# Nanobody variants against a nickel-type superoxide dismutase maturation protease

The target was the nickel-type superoxide dismutase maturation protease of Actinomycetes, and the binder was a nanobody (VHH). All structures and binding effects described here were computed, not measured.

Target sequence: MGATGDSAAPELRGPLVTVLVTGPSMVPTLRHGDSVLVRTGGRAVRPGDVVVAVFRSRPDLLVVKRAVRPQDGGWWLRGDNDLVADDSRAYGVADVRGRVLVRYWPRPGRMRRRRI

Starting nanobody: EVQLVESGGGLVQPGGSLRLSCAASGRTSRIYIMAWYRQAPGKGRELVAGIPNIGITEYADSVKGRFTISRDNAKNTLYLQMNSLRPEDTAVYYCAALVKPLPVFSYSDEEGYDYWGQGTLVTVSS

Modelled complex:
């Protein structure tokens, strides 16, 4: 679950972009209505990073998920909420558009580290 | 509704310093991001620096190391400390505020800001 776009996912015109989280898939790490700061360049994505990405099967949807493993030149992603499977289990491989650095609104906080 | 009023502009010699202020009034509790922009004669407005209510600031490459953006949330005031000023810094400096969440927003997305001040002129001249 993540930010929404129109007919295609919005471009992230970096190097720093804010993204509004929608839906419950990243609970408790991120909740609906959280705003996060996203870096579009910098270091490569690693397993465990929280990322903004687009599933190849849903090019209209910009999502916030946790990176699990590289796959097919992209990434297999999971939501942190064990009760929701609207991630790669449903949609397959995603292309990462940026890494989430911090939650800054409404309650500032660092991204909780999580072992996948 | 939010009103933004800039102050602190003026004439300064190259190498000098100025501190700009932007006082925000009205419904300021929902200001997500504030930014300084500038517009040199004959050019479009460009981002100088942006700051969320908390988190990571962004600076234009041309001002990094010389300018510092800061924000006093208690006073609803945005500041720009400008050091080592150069003639190319001559511009009208504008304060901008985003007061609502957007699905995706870059500090350089000029059209996304909800409110703008009237500007304060900075002239750097030898």
């Amino acid at each position: 679950m993540g930010a929404t776009g129109d007919s295609a996912a919005p471009e992230l015109r970096g190097p720093l972009v804010t993204v509004l989280v929608t839906g419950p898939s990243m609970v408790p790490t991120l909740r609906h209505g959280d705003s996060v700061l996203v870096r579009t360049g910098g270091r490569a994505v690693r397993p465990g990073d929280v990322v903004v990405a687009v599933f190849r099967s849903r090019p209209d949807l910009l999502v916030v998920k946790r990176a699990v493993r590289p796959q097919d030149g992209g990434w297999w992603l999971r939501g942190d909420n064990d009760l929701v499977a609207d991630d790669s289990r449903a949609y397959g491989v995603a292309d990462v558009r940026g890494r989430v650095l911090v939650r800054y609104w409404p309650r500032p906080g660092r991204m909780r580290r999580r072992r996948i | 509704e939010v009103q933004l009023v800039e102050s602190g502009g003026g004439l300064v010699q190259p190498g000098g310093s100025l501190r700009l202020s932007c006082a925000a009034s009205g419904r300021t509790s929902r200001i997500y991001i504030m930014a300084w922009y500038r517009q040199a004669p004959g050019k479009g407005r460009e981002l100088v620096a942006g700051i969320p209510n908390i988190g990571i600031t962004e600076y234009a490459d041309s001002v990094k190391g010389r300018f510092t953006i800061s924000r006093d949330n208690a006073k609803n005031t945005l500041y720009l400390q400008m050091n080592s000023l150069r003639p190319e810094d001559t511009a009208v400096y504008y304060c901008a505020a985003l007061v609502k969440p957007l699905p995706v927003f870059s500090y350089s997305d000029e059209e996304g800001y909800d409110y703008w001040g009237q500007g304060t002129l900075v002239t750097v001249s030898s």

The site on the target comprised largely hydrophobic strand residues (L16 to L20, S35, L37, L62, V102, Y104 and W105), bordered by loop residues P10 to R13, P15 and P108. Numbering is sequential along each chain and follows no antibody scheme. Each candidate was compared with the reference, meaning the best design up to that point.

## CDR3 at target R13 and CDR2 at target P15

D109G changed a CDR3 aspartate that formed a salt bridge with target R13. The mutation was predicted to diminish binding greatly. The complex could not be modelled with confidence, but loss of the charge pair was a likely cause.

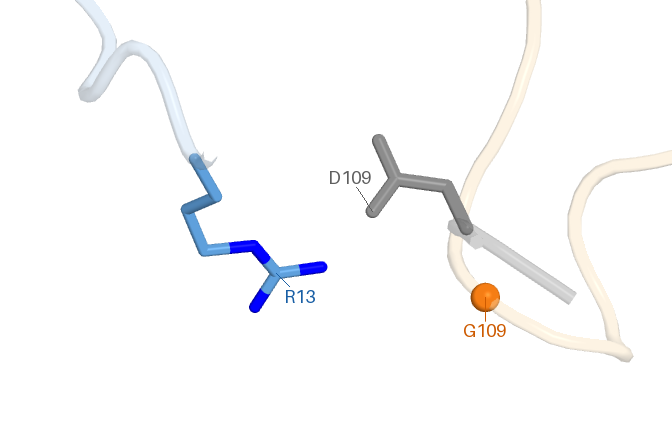
D109G is overlaid on the reference pose, with the old side chain in gray, the new residue in orange and target R13 in blue. Here and below, any dashes link polar atoms that lie close in one sampled model; the text counts only contacts that most of the models share.

The side chain of S106, also in CDR3, hydrogen-bonded to the backbone of target R13. S106F ranked lower and yielded no reliable pose. Phenylalanine has no hydroxyl to make that bond, which probably accounted for the loss.

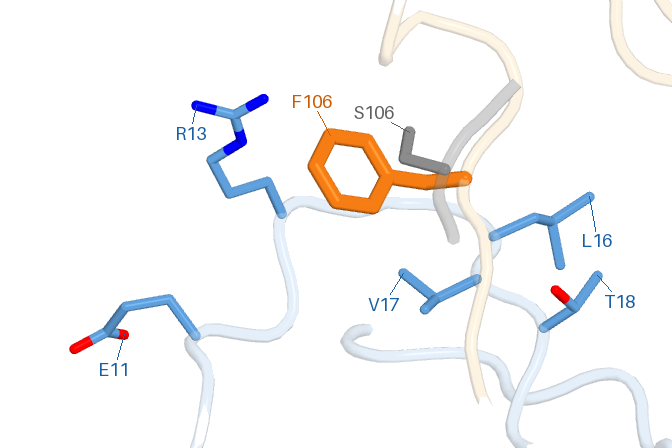
S106F is overlaid on the reference pose near target E11, R13 and L16 to T18.

In CDR2, E58N shortened and neutralized a side chain resting on target P15 and L16. It was predicted to be harmless but offered no gain and was not kept. The asparagine only grazed those residues, while binder I54 gained contact with target V102. The glutamate's packing apparently mattered little or was compensated.

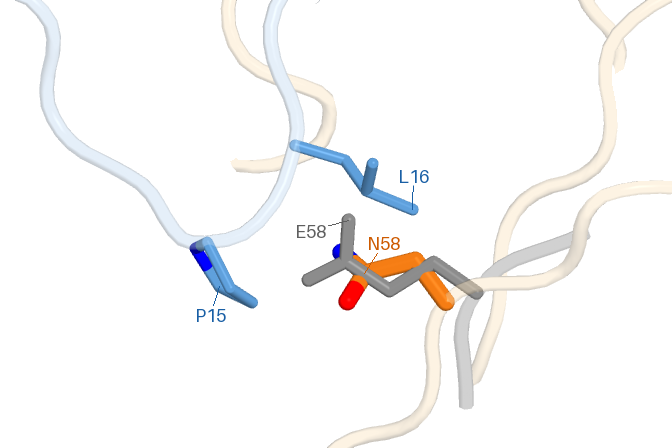
E58N is shown beside target P15 and L16.

D109W put a large aromatic in place of the aspartate paired with target R13. The predicted effect was strongly negative, and no dependable pose emerged. Since glycine and tryptophan both fared badly, the missing charge was a likelier explanation than size.

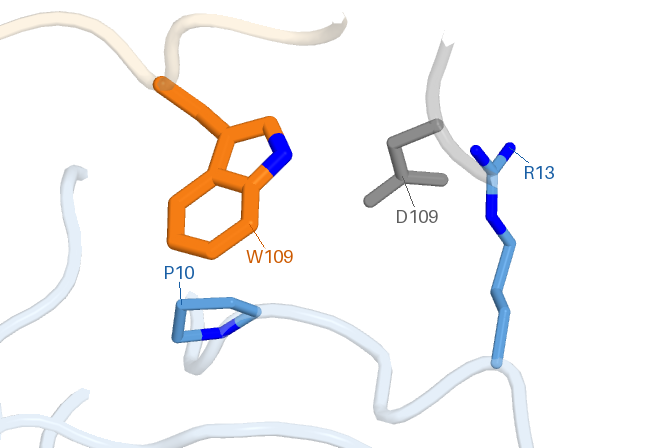
D109W is superimposed on the reference pose with target P10 and R13.

S106G removed the serine side chain that bonded to the backbone of target R13. This candidate ranked far lower, and its placement was uncertain. Like phenylalanine, glycine lacks the hydroxyl, and it may have cost more because it also loosened CDR3.

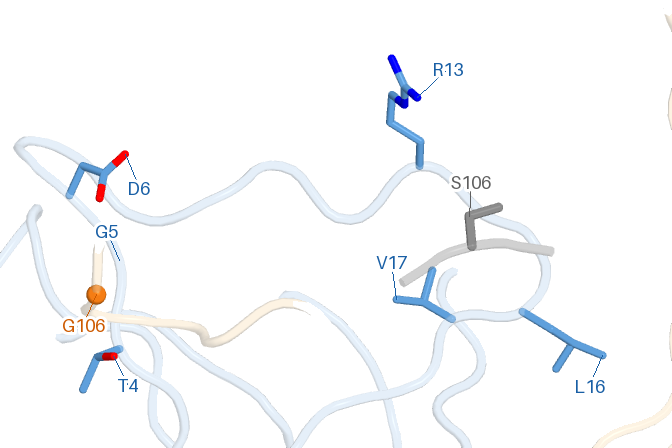
S106G is superimposed on the reference pose, with target residues including R13, L16 and V17.

## CDR1 and CDR3 against the target strands

Y32L replaced a CDR1 tyrosine that lay against target W105 and hydrogen-bonded to it. The calculation favored the mutation, and this candidate became the reference. Leucine kept the packing without the hydrogen bond, and binder P52 lost contact with target Y104. A smaller aliphatic group may have fitted the tryptophan well enough to outweigh those losses.

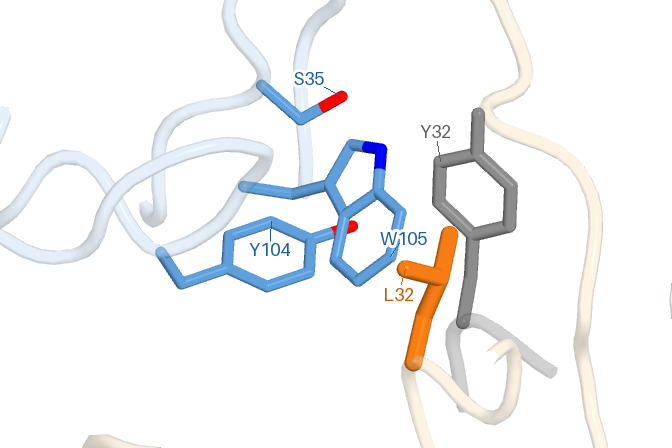
Y32L is shown with target S35, Y104 and W105.

F105G stripped the ring from a CDR3 residue whose main chain hydrogen-bonded to target T18, including a backbone-to-backbone link. It was predicted to be very harmful, and the binder could not be placed reliably. Glycine can make the same bonds in principle, so the phenylalanine probably served to hold the loop in shape for them.

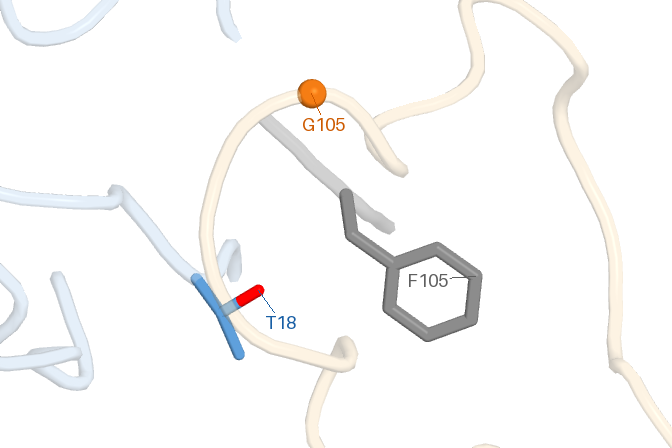
F105G is overlaid on the reference pose next to target T18.

Y107L altered a CDR3 tyrosine that only brushed target L16, T18 and L37. The mutation was predicted to boost binding and was carried forward with Y32L. Leucine packed against target L16, and binder P52, P101 and S106 gained packing with target L37, W105 and R13, respectively. Binder V104 lost target L12, and F105 lost part of its hydrogen bonding to target T18. The smaller side chain may have let the loops settle more closely onto the hydrophobic strands.

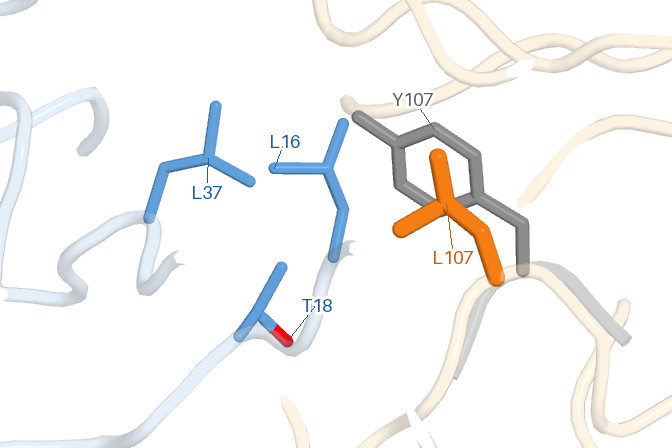
Y107L is shown with target L16, T18 and L37.

Binder L32 now touched both target Y104 and W105, and L32W enlarged it considerably. The predicted effect was negative. Tryptophan touched the same pair and binder I33 gained contact with target Y104, but binder S106 lost its packing against target R13. The bulky ring may have shifted the binder on the site.

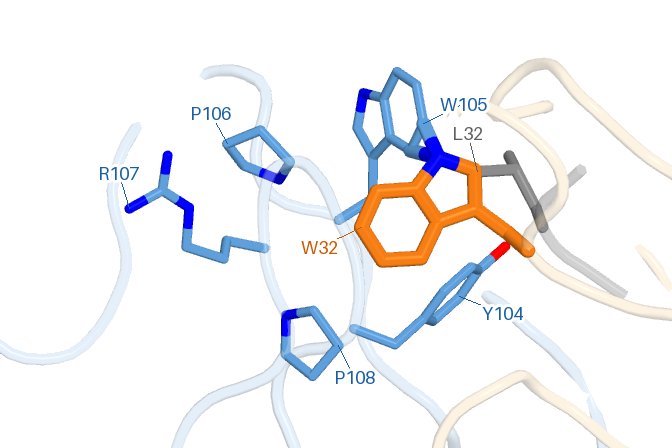
L32W is shown beside target Y104 to P108.

## Positions around target L16, T18 and L20

L102D placed a charge at a CDR3 position that had only glancing contact with target L20. The calculation strongly disfavored it. Aspartate stayed equally marginal to L20, while binder P101 lost contact with target W105. The leucine may have supported the loop's own fold, or the carboxylate may have been costly to desolvate in nonpolar surroundings.

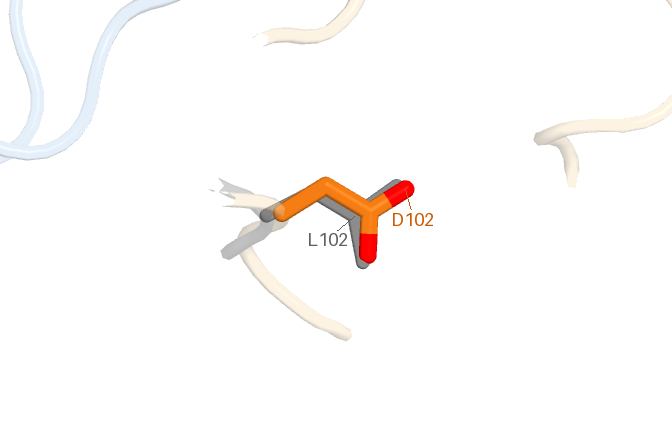
L102D is shown with no target residue near enough to be drawn.

T57, in CDR2, lay just within reach of target L16. The T57L candidate ranked lower. Leucine made the same faint contact, so the contacts did not explain the result.

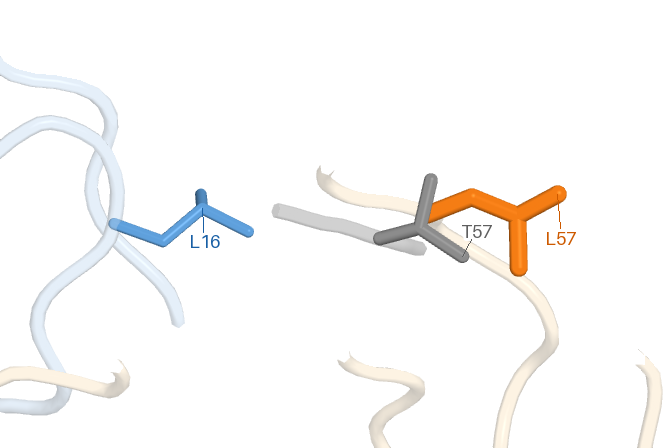
T57L is shown near target L16.

P103T changed the CDR3 proline whose backbone hydrogen-bonded to that of target L20. It was predicted to diminish binding. The bond survived and threonine added contact with target A3, leaving no obvious cause, although a polar, β-branched side chain may have suited the position poorly.

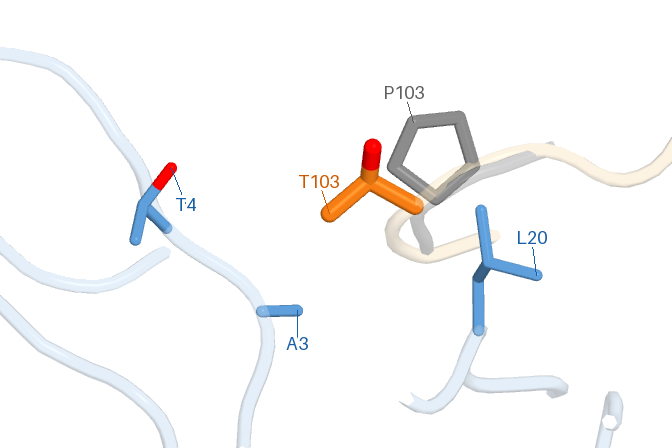
P103T is shown with target A3, T4 and L20.

I33N introduced an amide at a CDR1 position that only skimmed target T18 and Y104. The predicted effect was large and negative. Asparagine skimmed the same residues, and binder I54 gained contact with target L37. Isoleucine plausibly belonged to the hydrophobic packing that supported the binding loops, a role that target contacts would not reveal.

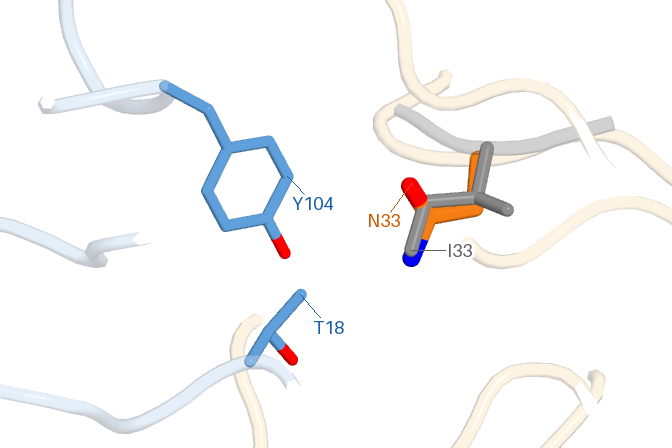
I33N is shown with target T18 and Y104.

## The patch around target Y104 and the CDR3 edge

P52L exchanged a CDR2 proline, then resting on target L37, for a longer aliphatic residue. This candidate ranked far higher and became the reference. Leucine spanned target L37 and Y104, binder N53 gained a hydrogen bond to the Y104 backbone, and binder F105 recovered its lost bond to target T18. Better filling of the hydrophobic patch, perhaps with a less constrained backbone, was the likely reason.

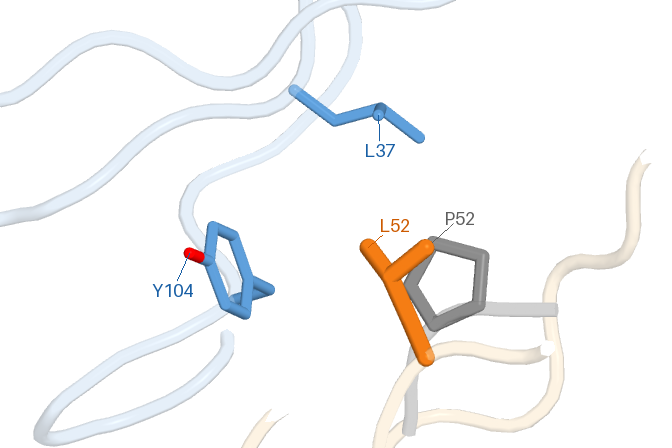
P52L is shown with target L37 and Y104.

P103Y put an aromatic residue at the CDR3 position paired with the backbone of target L20. The predicted effect was neutral, and proline was retained. Tyrosine preserved the backbone bond and reached target P10. The proline ring thus seemed dispensable, suggesting that the threonine penalty came from threonine's own shape or polarity.

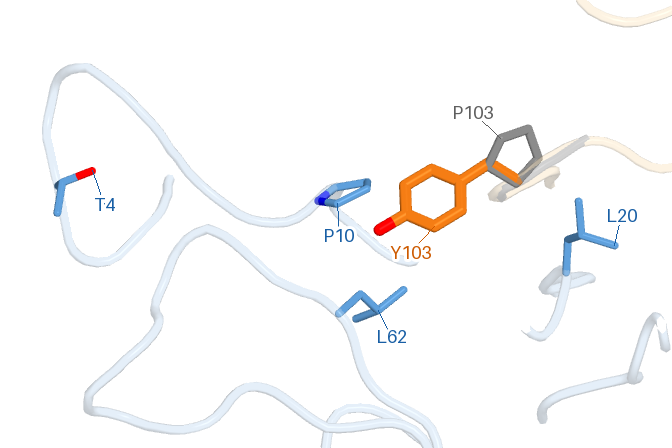
P103Y is shown with target T4, P10, L20 and L62.

I54L moved the branch point of a CDR2 side chain nestled against target V102, Y104 and P108. It was predicted to be harmful. Leucine kept Y104 and P108 but lost V102, and binder N53 no longer bonded to the Y104 backbone. This spot appeared to select for shape as well as hydrophobicity.

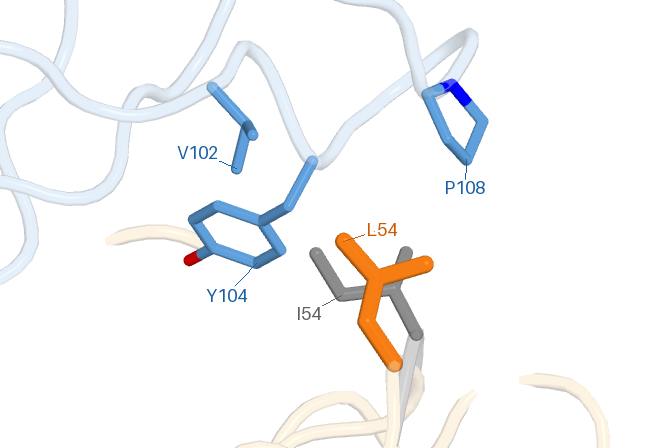
I54L is shown with target V102, Y104 and P108.

L32Y restored the starting tyrosine where leucine lay against target Y104 and W105. The calculation disfavored the reversion. Tyrosine touched both residues without its original hydrogen bond, and binder R30 gained contact with target W105. As with tryptophan, an aromatic ring seemed to fit less well than leucine.

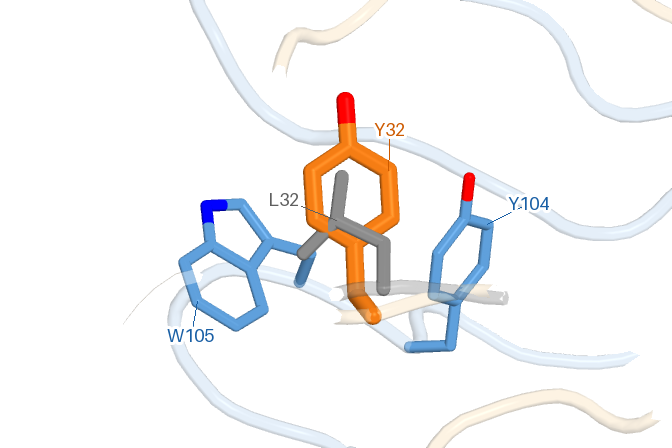
L32Y is shown with target Y104 and W105.

S106F was applied to the current reference, where the serine still hydrogen-bonded to the backbone of target R13. It again ranked lower. This time the ring was modelled against target L12, R13 and V17, but that packing apparently did not repay the lost hydrogen bond.

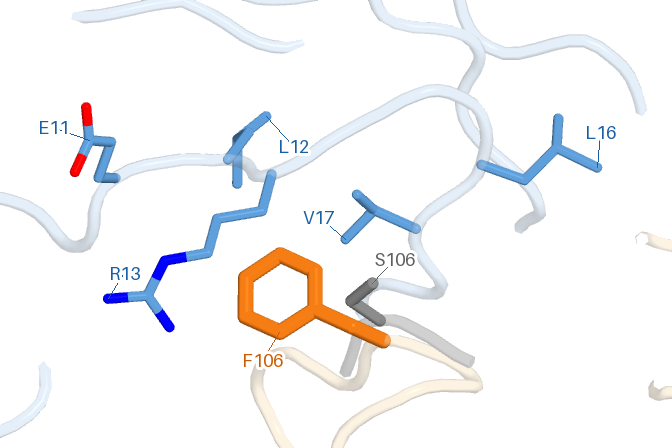
S106F is shown with target E11 to R13, L16 and V17.

## The interface as a whole

The best design was Y32L/P52L/Y107L, which ranked far higher than the start and had a confidently predicted interface.

Final nanobody: EVQLVESGGGLVQPGGSLRLSCAASGRTSRILIMAWYRQAPGKGRELVAGILNIGITEYADSVKGRFTISRDNAKNTLYLQMNSLRPEDTAVYYCAALVKPLPVFSLSDEEGYDYWGQGTLVTVSS

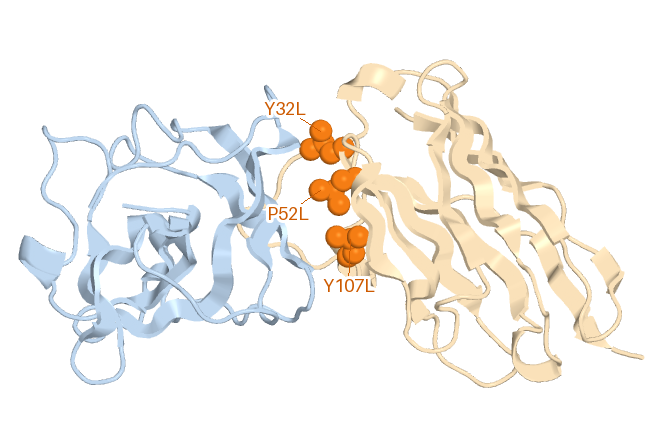
The final complex is shown with the target in pale blue, the binder in pale orange and the Y32L/P52L/Y107L side chains as orange spheres.

The predictions favored aliphatic side chains against the target's hydrophobic strands. Binder L32, L52, I54 and I56 covered target L37, V102, Y104, W105 and P108, with N53 bonding to the Y104 backbone. Leucine gave the largest gain at binder position 52 and was also preferred to tyrosine at 107, while isoleucine was preferred to leucine at 54.

In CDR3, the favored arrangement had main-chain bonds from P103 and F105 to target L20 and T18, and a serine hydroxyl at 106 for the backbone of target R13. Aspartate was strongly preferred at 109 in the starting design, although its salt bridge was not among the final modelled contacts.

The calculations argued against aromatics at binder positions 32 and 106, glycine at 105, 106 and 109, tryptophan at 109, leucine at 57 and threonine at 103. They also favored keeping I33 and L102 hydrophobic, even though both touched the target only lightly.